# Side-chain substitutions in a minibinder against a Lactobacillus DUF2507 protein

The target was a DUF2507 domain-containing protein from Lactobacillus.

Target sequence: MKDNQEHLYFLNSLYRDCILPQILGTDDQDILYWAGKHVSRQYDLSDIDELPEFFDMAEFGTLKILKQKKHSALFELSGQTVSDRLDSGSEEFSLESGIIAECIERQTQTPTEASATINPKNHTVQITAQSD

Starting binder, the first template: DDDDDDDDEDEEIKRRFLKHLEKAAEILPGGEALYNLIYNFLGIDDDLDDEELKRKKKEALEEFKKVFPDVNTDEIIEIDRKLEEFKERKRQ

Backbone model:
Amino acid sequence: MKDNQEHLYFLNSLYRDCILPQILGTDDQDILYWAGKHVSRQYDLSDIDELPEFFDMAEFGTLKILKQKKHSALFELSGQTVSDRLDSGSEEFSLESGIIAECIERQTQTPTEASATINPKNHTVQITAQSD
Amino acid sequence: DDDDDDDDEDEEIKRRFLKHLEKAAEILPGGEALYNLIYNFLGIDDDLDDEELKRKKKEALEEFKKVFPDVNTDEIIEIDRKLEEFKERKRQ
């Protein structure tokens, strides 16, 4: 009964973390960051409070908003999808970072960038967004 | 065309993405089907309205399933359905 879930995790891991980096080469992180911003615009994400539901529905993982300040926000990304990717050695979370950056930029009308820091011991990823 | 200054950087990154994706389509068995799936599910073509994009996604998915019949696409379909529902709720 777990085979469908394992197949799906394997396909996502193979596609995103094996094949896609080979396709994108050294531009991988820049392109995925841009793709995340495009996804955010495609689904009209312009409110930080929409992000947890969107991340859950898109199966990026469980996103928690840890802190929200005037010029920054801190998120924690976790869950089975994140654990599986980290276990297979992935360090790439530029897609998720781009989604978050664009959402906050659209909400605040202020240039915003985001980056990810991996905590492999806890199987979590912290994403920090910084606005001008 | 005057309000595209910020979009010039985005267009360059989009161009590099499409270049890599086209190269992958040449190299990988079934790469054209993979290209079309990614291209359409990301909505890269800004000129398509929502109905045209839905049609293109359906066509790309059907082609992908023919080329890769052993790949289970049920989760991709369910994710897309949930995200389209999310998008429709925001419009109303």

All structures and changes in binding described here were predicted by computer, and none was measured experimentally.

## 1. Arg89→Tyr

Arg89, in the binder's fourth helix, formed a salt bridge with target Glu53. With tyrosine there, predicted affinity was lower, and the template was kept. The mutant could not be placed reliably on the target, but losing the charge pair was a plausible cause.

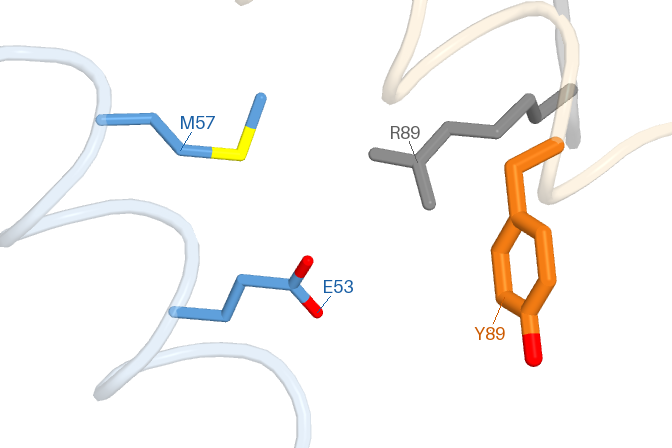
Arg89→Tyr near target Glu53 and Met57, with the old side chain gray, the new one orange and target residues blue. Here and below, any dashes link polar atoms that lie close in one sampled model; only those that persist from model to model count as bonds in the text.

## 2. Asn72→Pro

Asn72, in the binder loop before helix 4, only grazed target Leu11. Proline gave a much higher predicted affinity, and this mutant became the template. Pro72 packed against target His7 and Phe10. Elsewhere, binder Phe64 and Val71 settled against target Tyr15, and binder Lys87 hydrogen-bonded to the backbone of target Gln42. Proline's ring is nonpolar and restricts the backbone, so it may have both suited the aromatic patch and steadied the loop.

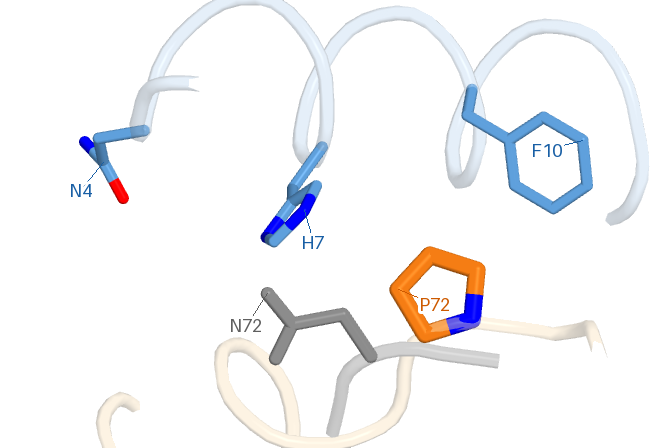
Asn72→Pro with target Asn4, His7 and Phe10.

## 3. Asp74→Glu

Asp74, in binder helix 4, had no consistent contact with the target. Lengthening it to glutamate left predicted affinity essentially unchanged, so aspartate stayed. Glu74 merely brushed target His7, suggesting that the same charge with a little more reach added nothing useful.

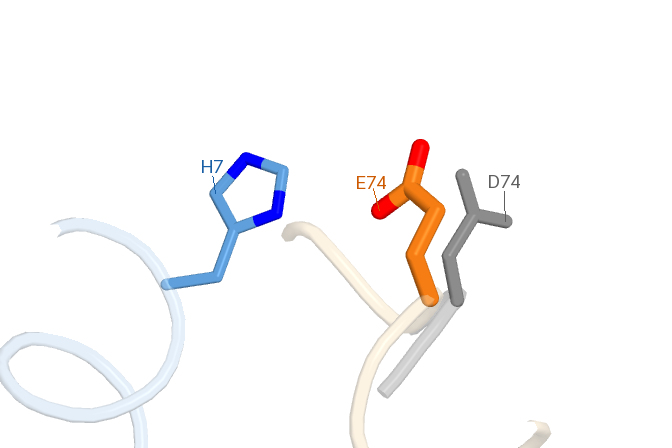
Asp74→Glu beside target His7.

## 4. Leu42→Thr

Leu42, in binder helix 2, made a backbone hydrogen bond to target His38. Predicted affinity fell with threonine, and the mutant was set aside. Thr42 made only glancing contact with target His38 and Gln42, while binder Glu75 lost its packing against target Leu8. Threonine is smaller, more polar and less suited to a helix than leucine, any of which could have mattered.

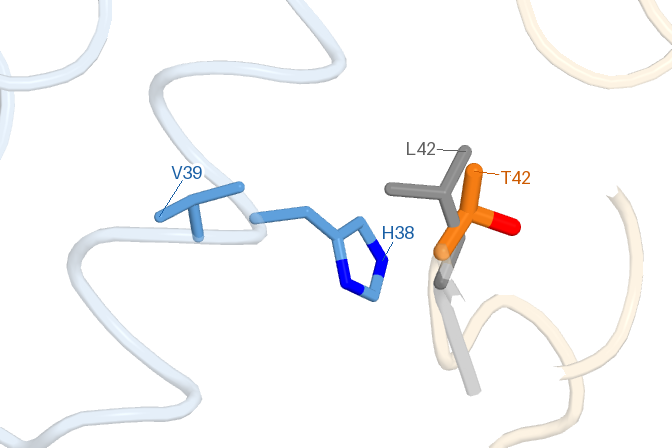
Leu42→Thr with target His38 and Val39.

## 5. Arg89→Tyr

This substitution recurred on the Pro72 template, where binder Arg89 still paired with target Glu53. Predicted affinity was again lower, and arginine was retained. Tyr89 found no lasting partner, and binder Glu75 no longer packed against target His7. A neutral ring apparently could not stand in for the salt bridge.

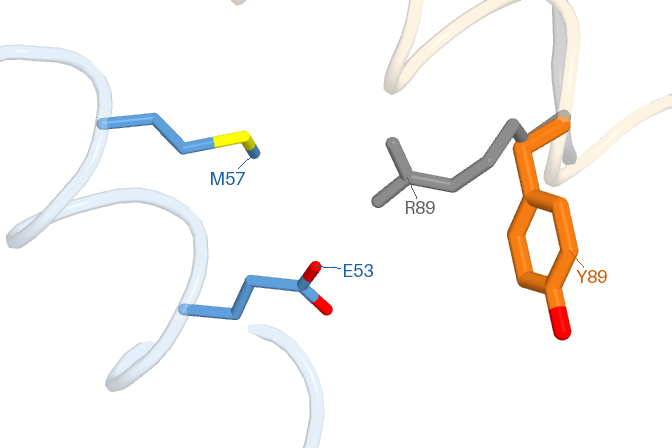
Arg89→Tyr alongside target Glu53 and Met57.

## 6. Ile79→Ala

Ile79, in binder helix 4, rested against target Ala58 and Glu59. Trimming it to alanine sharply lowered predicted affinity, and the template stood. No reliable arrangement of the complex emerged. Because alanine suits helices well, the loss of nonpolar bulk was a likelier cause than a disrupted helix.

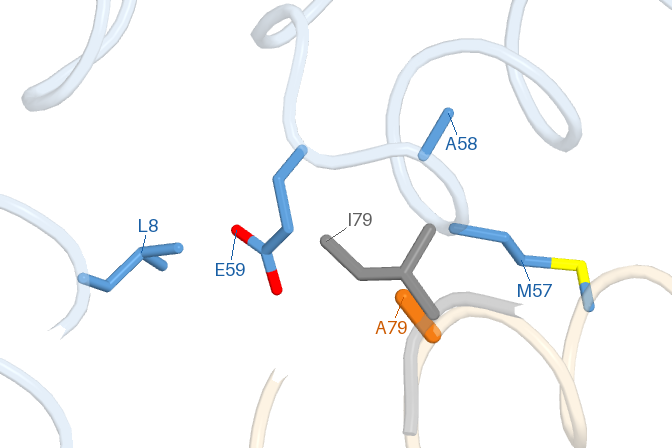
Ile79→Ala with target Leu8, Met57, Ala58 and Glu59.

## 7. Leu83→Pro

One turn further along binder helix 4, Leu83 nestled among target Tyr43, Phe54, Met57 and Ala58. The proline mutant had far lower predicted affinity and was discarded. Its position on the target was too uncertain to assign contacts. Proline lacks the backbone hydrogen-bond donor that a helix needs, so it probably distorted this segment as well as removing leucine's hydrophobic packing.

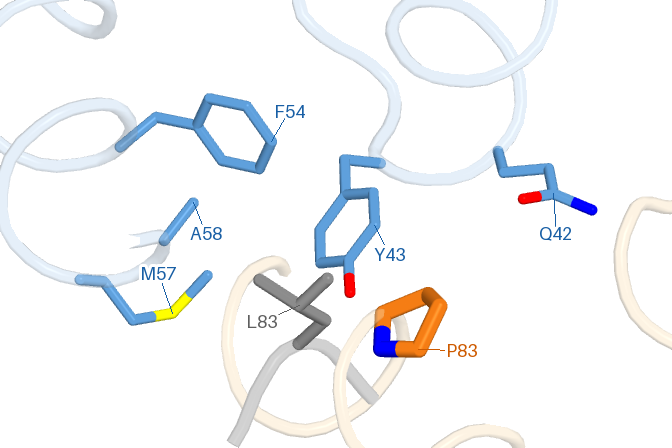
Leu83→Pro with target Gln42, Tyr43, Phe54, Met57 and Ala58.

## 8. Leu21→Ile

Leu21, in binder helix 1, lightly touched target Ile23. Its isomer isoleucine lowered predicted affinity and was not kept. Ile21 had no persistent target contact, although binder Arg16 gained packing against target Asp27 and binder Lys90 a hydrogen bond to the backbone of target Tyr43. These contacts did not readily explain the decline.

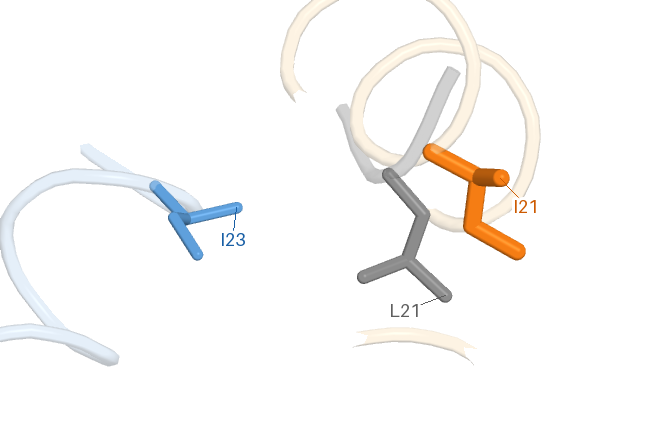
Leu21→Ile beside target Ile23.

## 9. Phe64→His

Phe64, in binder helix 3, lay against target Tyr15. Predicted affinity rose with histidine, which joined Pro72 in the template. His64 hydrogen-bonded to Tyr15, suggesting that a polar ring suited this tyrosine better than a purely hydrophobic one. Binder Ile38 and Ile44 also gained packing against target Leu20 and His38, respectively, and binder Lys57 hydrogen-bonded to target Gln42. Packing between binder Asp10 and target Trp34 was lost.

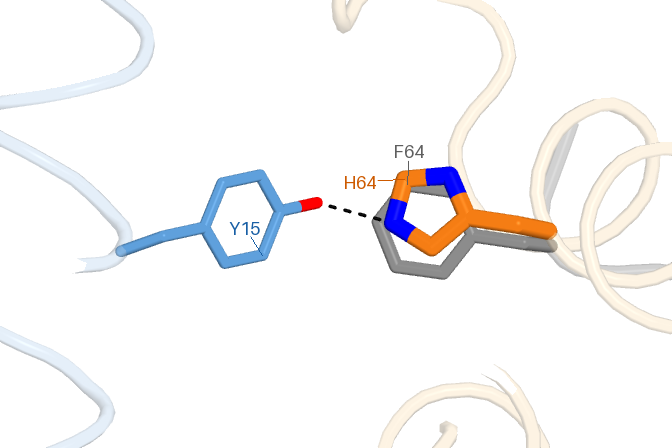
Phe64→His beside target Tyr15.

## 10. Glu75→Asp

Glu75, in binder helix 4, packed against target Asn4 and His7 and hydrogen-bonded to the latter. Aspartate made little difference to predicted affinity and was not adopted. Asp75 hydrogen-bonded to both residues and still leaned on His7, so the shorter acid seemed to do an equivalent job.

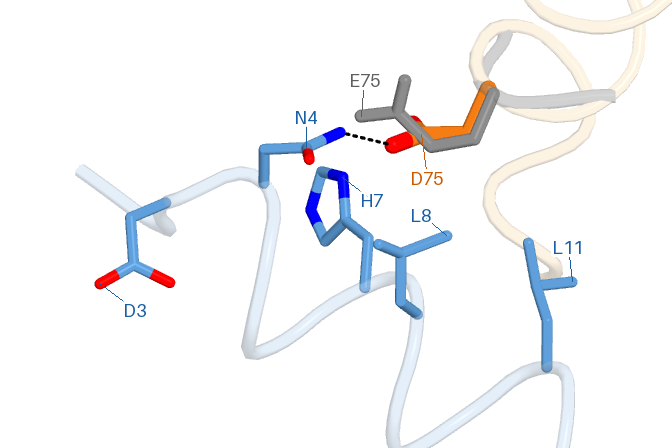
Glu75→Asp with target Asp3, Asn4, His7, Leu8 and Leu11.

## 11. Lys14→Ile

Lys14, in binder helix 1, lay against target Trp34. The isoleucine mutant came out lower in predicted affinity, so lysine remained. Ile14 still packed against Trp34, and two contacts appeared elsewhere, but binder Ile38, Ile44 and Leu53 lost their packing against target Leu20, His38 and Gln42, respectively. The stiffer, branched side chain may have shifted how the binder sat.

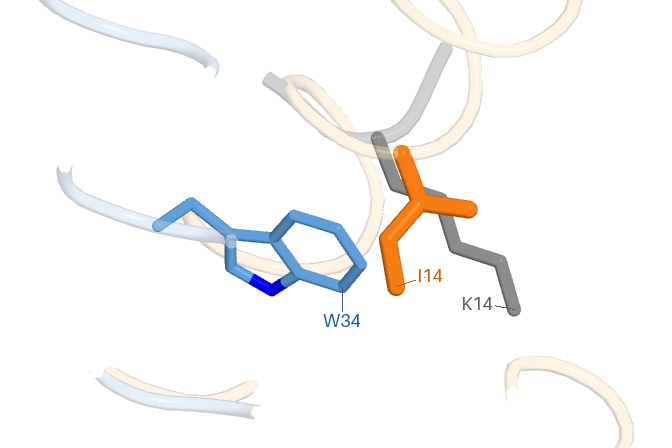
Lys14→Ile beside target Trp34.

## 12. Glu75→Arg

Binder Glu75, still contacting target Asn4 and His7, had its charge reversed. Predicted affinity stayed about level, and the template was unchanged. Arg75 instead packed against target Leu11 and formed a salt bridge with target Glu59. The new contacts presumably just offset those given up.

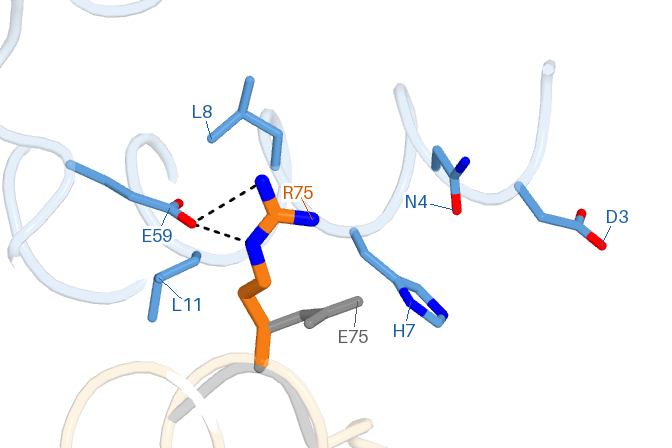
Glu75→Arg with target Asn4, His7, Leu11 and Glu59.

## 13. Glu75→Asn

Neutral asparagine next replaced binder Glu75, the partner of target Asn4 and His7. This lowered predicted affinity, and glutamate was kept. Asn75 only skimmed target Leu8 and Glu59. Binder Val71 also lost its packing against target Phe10 and Tyr15, and binder Lys57 its hydrogen bond to target Gln42. Unlike aspartate and arginine, asparagine secured no firm contact, which may explain the difference.

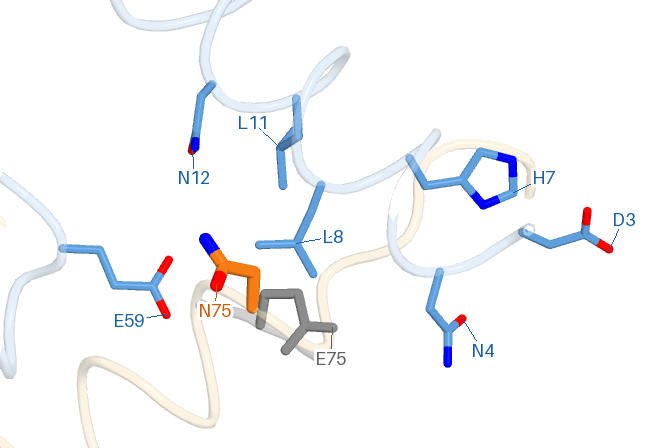
Glu75→Asn with target Asn4, His7, Leu8 and Glu59.

## 14. Lys57→Gln

Lys57, in binder helix 3, hydrogen-bonded to target Gln42 and Tyr43. Predicted affinity dropped steeply with glutamine, leaving the template as it was. Gln57 scarcely reached target Gln42, and binder Ile38 and Ile44 lost their packing against target Leu20 and His38, although some packing appeared elsewhere. Lysine's length and charged tip were probably needed to serve both hydrogen-bond partners.

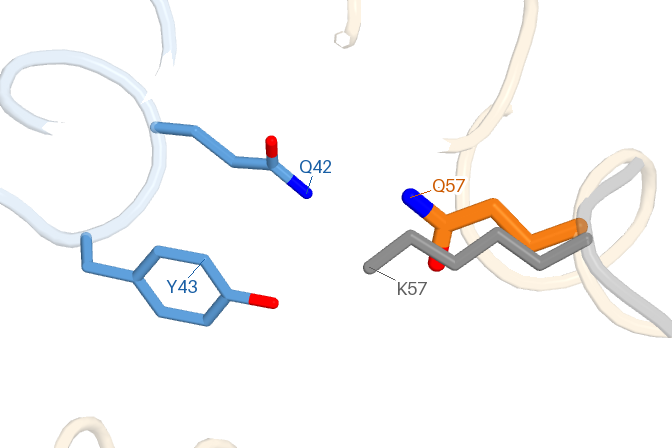
Lys57→Gln with target Gln42 and Tyr43.

## 15. Leu42→Phe

In the current template, Leu42 of binder helix 2 made only faint contact with target Ala35, His38, Val39, Gln42 and Leu95. Phenylalanine raised predicted affinity and was carried forward with Pro72 and His64. Phe42 packed against target Leu32, Ala35 and Leu95, and binder His64 added packing against target Tyr15, while binder Val71 lost it. The larger ring seemed to fill a hydrophobic patch that neither leucine nor threonine had engaged well.

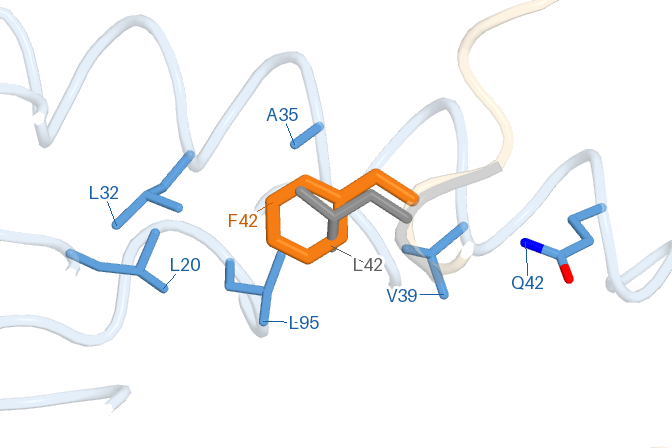
Leu42→Phe with target Leu20, Leu32, Ala35, Val39, Gln42 and Leu95.

## 16. His64→Phe

Binder His64, now both hydrogen-bonded to and packed against target Tyr15, was changed back to phenylalanine. Predicted affinity was much lower, so histidine stayed. Phe64 hardly met Tyr15, and binder Leu34, Phe42 and Val71 lost their packing against target Tyr15, Leu95 and Phe10, respectively. Together with mutant 9, this suggested that the hydrogen bond helped align the surrounding interface.

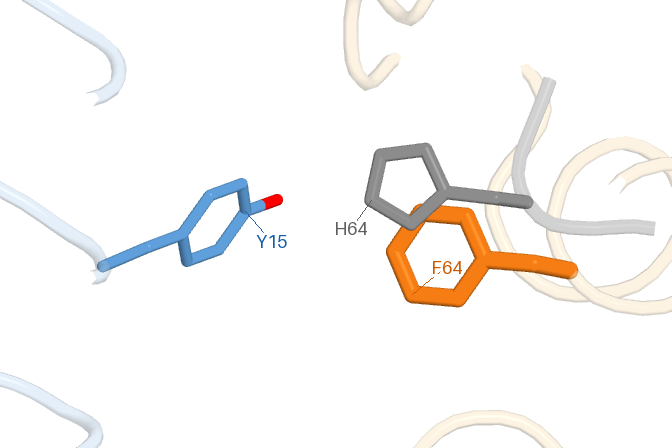
His64→Phe beside target Tyr15.

## 17. Glu78→Leu

Glu78, in binder helix 4, had no regular partner on the target. Leucine left predicted affinity much the same and was not retained. Leu78 found no partner either, so the added hydrophobic surface probably had nothing on the target to bury against.

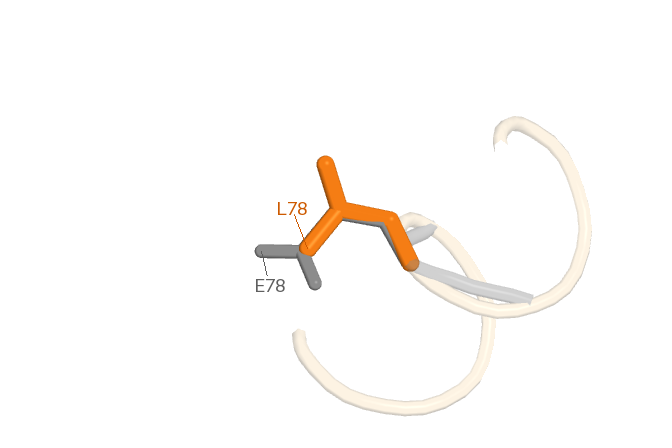
Glu78→Leu, with no target residue near enough to draw.

## 18. Glu75→Gly

Binder Glu75 now packed against target Asn4, His7, Leu8 and Leu11, close to the like charge of target Glu59. Removing its side chain lowered predicted affinity, and the mutant was dropped. Gly75 kept only a marginal contact with His7. Binder Phe41 and Lys57 lost hydrogen bonds to target Gln42, and binder Phe42 its packing against target Leu32. Lost packing and a more flexible helix likely outweighed any relief from charge repulsion.

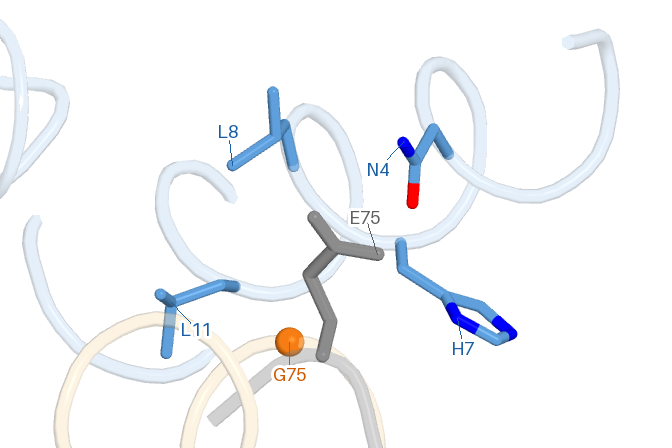
Glu75→Gly with target Asn4, His7, Leu8 and Leu11.

## 19. Lys82→Arg

Lys82, in binder helix 4, packed against target Met57, hydrogen-bonded to its backbone and formed a salt bridge with target Glu59. Predicted affinity barely moved with arginine, so the template kept lysine. Arg82 reproduced these interactions, suggesting that either long, positive side chain would serve.

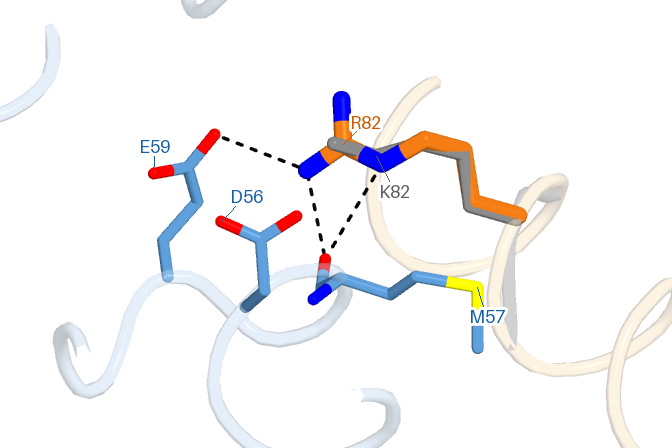
Lys82→Arg with target Asp56, Met57 and Glu59.

## The final design and what the target favors

The best design combined Leu42→Phe, Phe64→His and Asn72→Pro. Its predicted affinity was far higher than the starting binder's, and its interface was modelled with confidence.

Final binder: DDDDDDDDEDEEIKRRFLKHLEKAAEILPGGEALYNLIYNFFGIDDDLDDEELKRKKKEALEEHKKVFPDVPTDEIIEIDRKLEEFKERKRQ

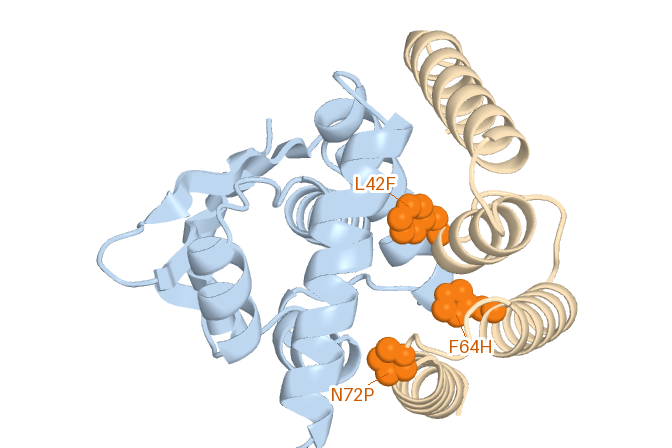
The final complex, with the target pale blue, the binder pale orange and side chains that differ from the start as orange spheres.

The predictions favored nonpolar side chains where they could reach the target: binder Phe42 against target Leu32, Ala35 and Leu95; binder Ile79 and Leu83 around target Ala58; and the binder's loop Pro72 against target His7, Phe10 and Leu11. Binder Ile13, Phe17, His20 and Phe86 also lined the modelled interface but were never varied.

They also favored well-placed polar groups: binder His64 for target Tyr15, binder Lys57 for target Gln42 and Tyr43, and binder Arg89 for target Glu53. Binder position 82 accepted lysine or arginine, and position 75 accepted glutamate, aspartate or arginine, each of which kept firm contacts.

On the binder, the predictions argued against proline at helical position 83, smaller side chains at 42 and 79, asparagine or glycine at 75, isoleucine at 14 or 21, and giving up the polar interactions at 57, 64 and 89.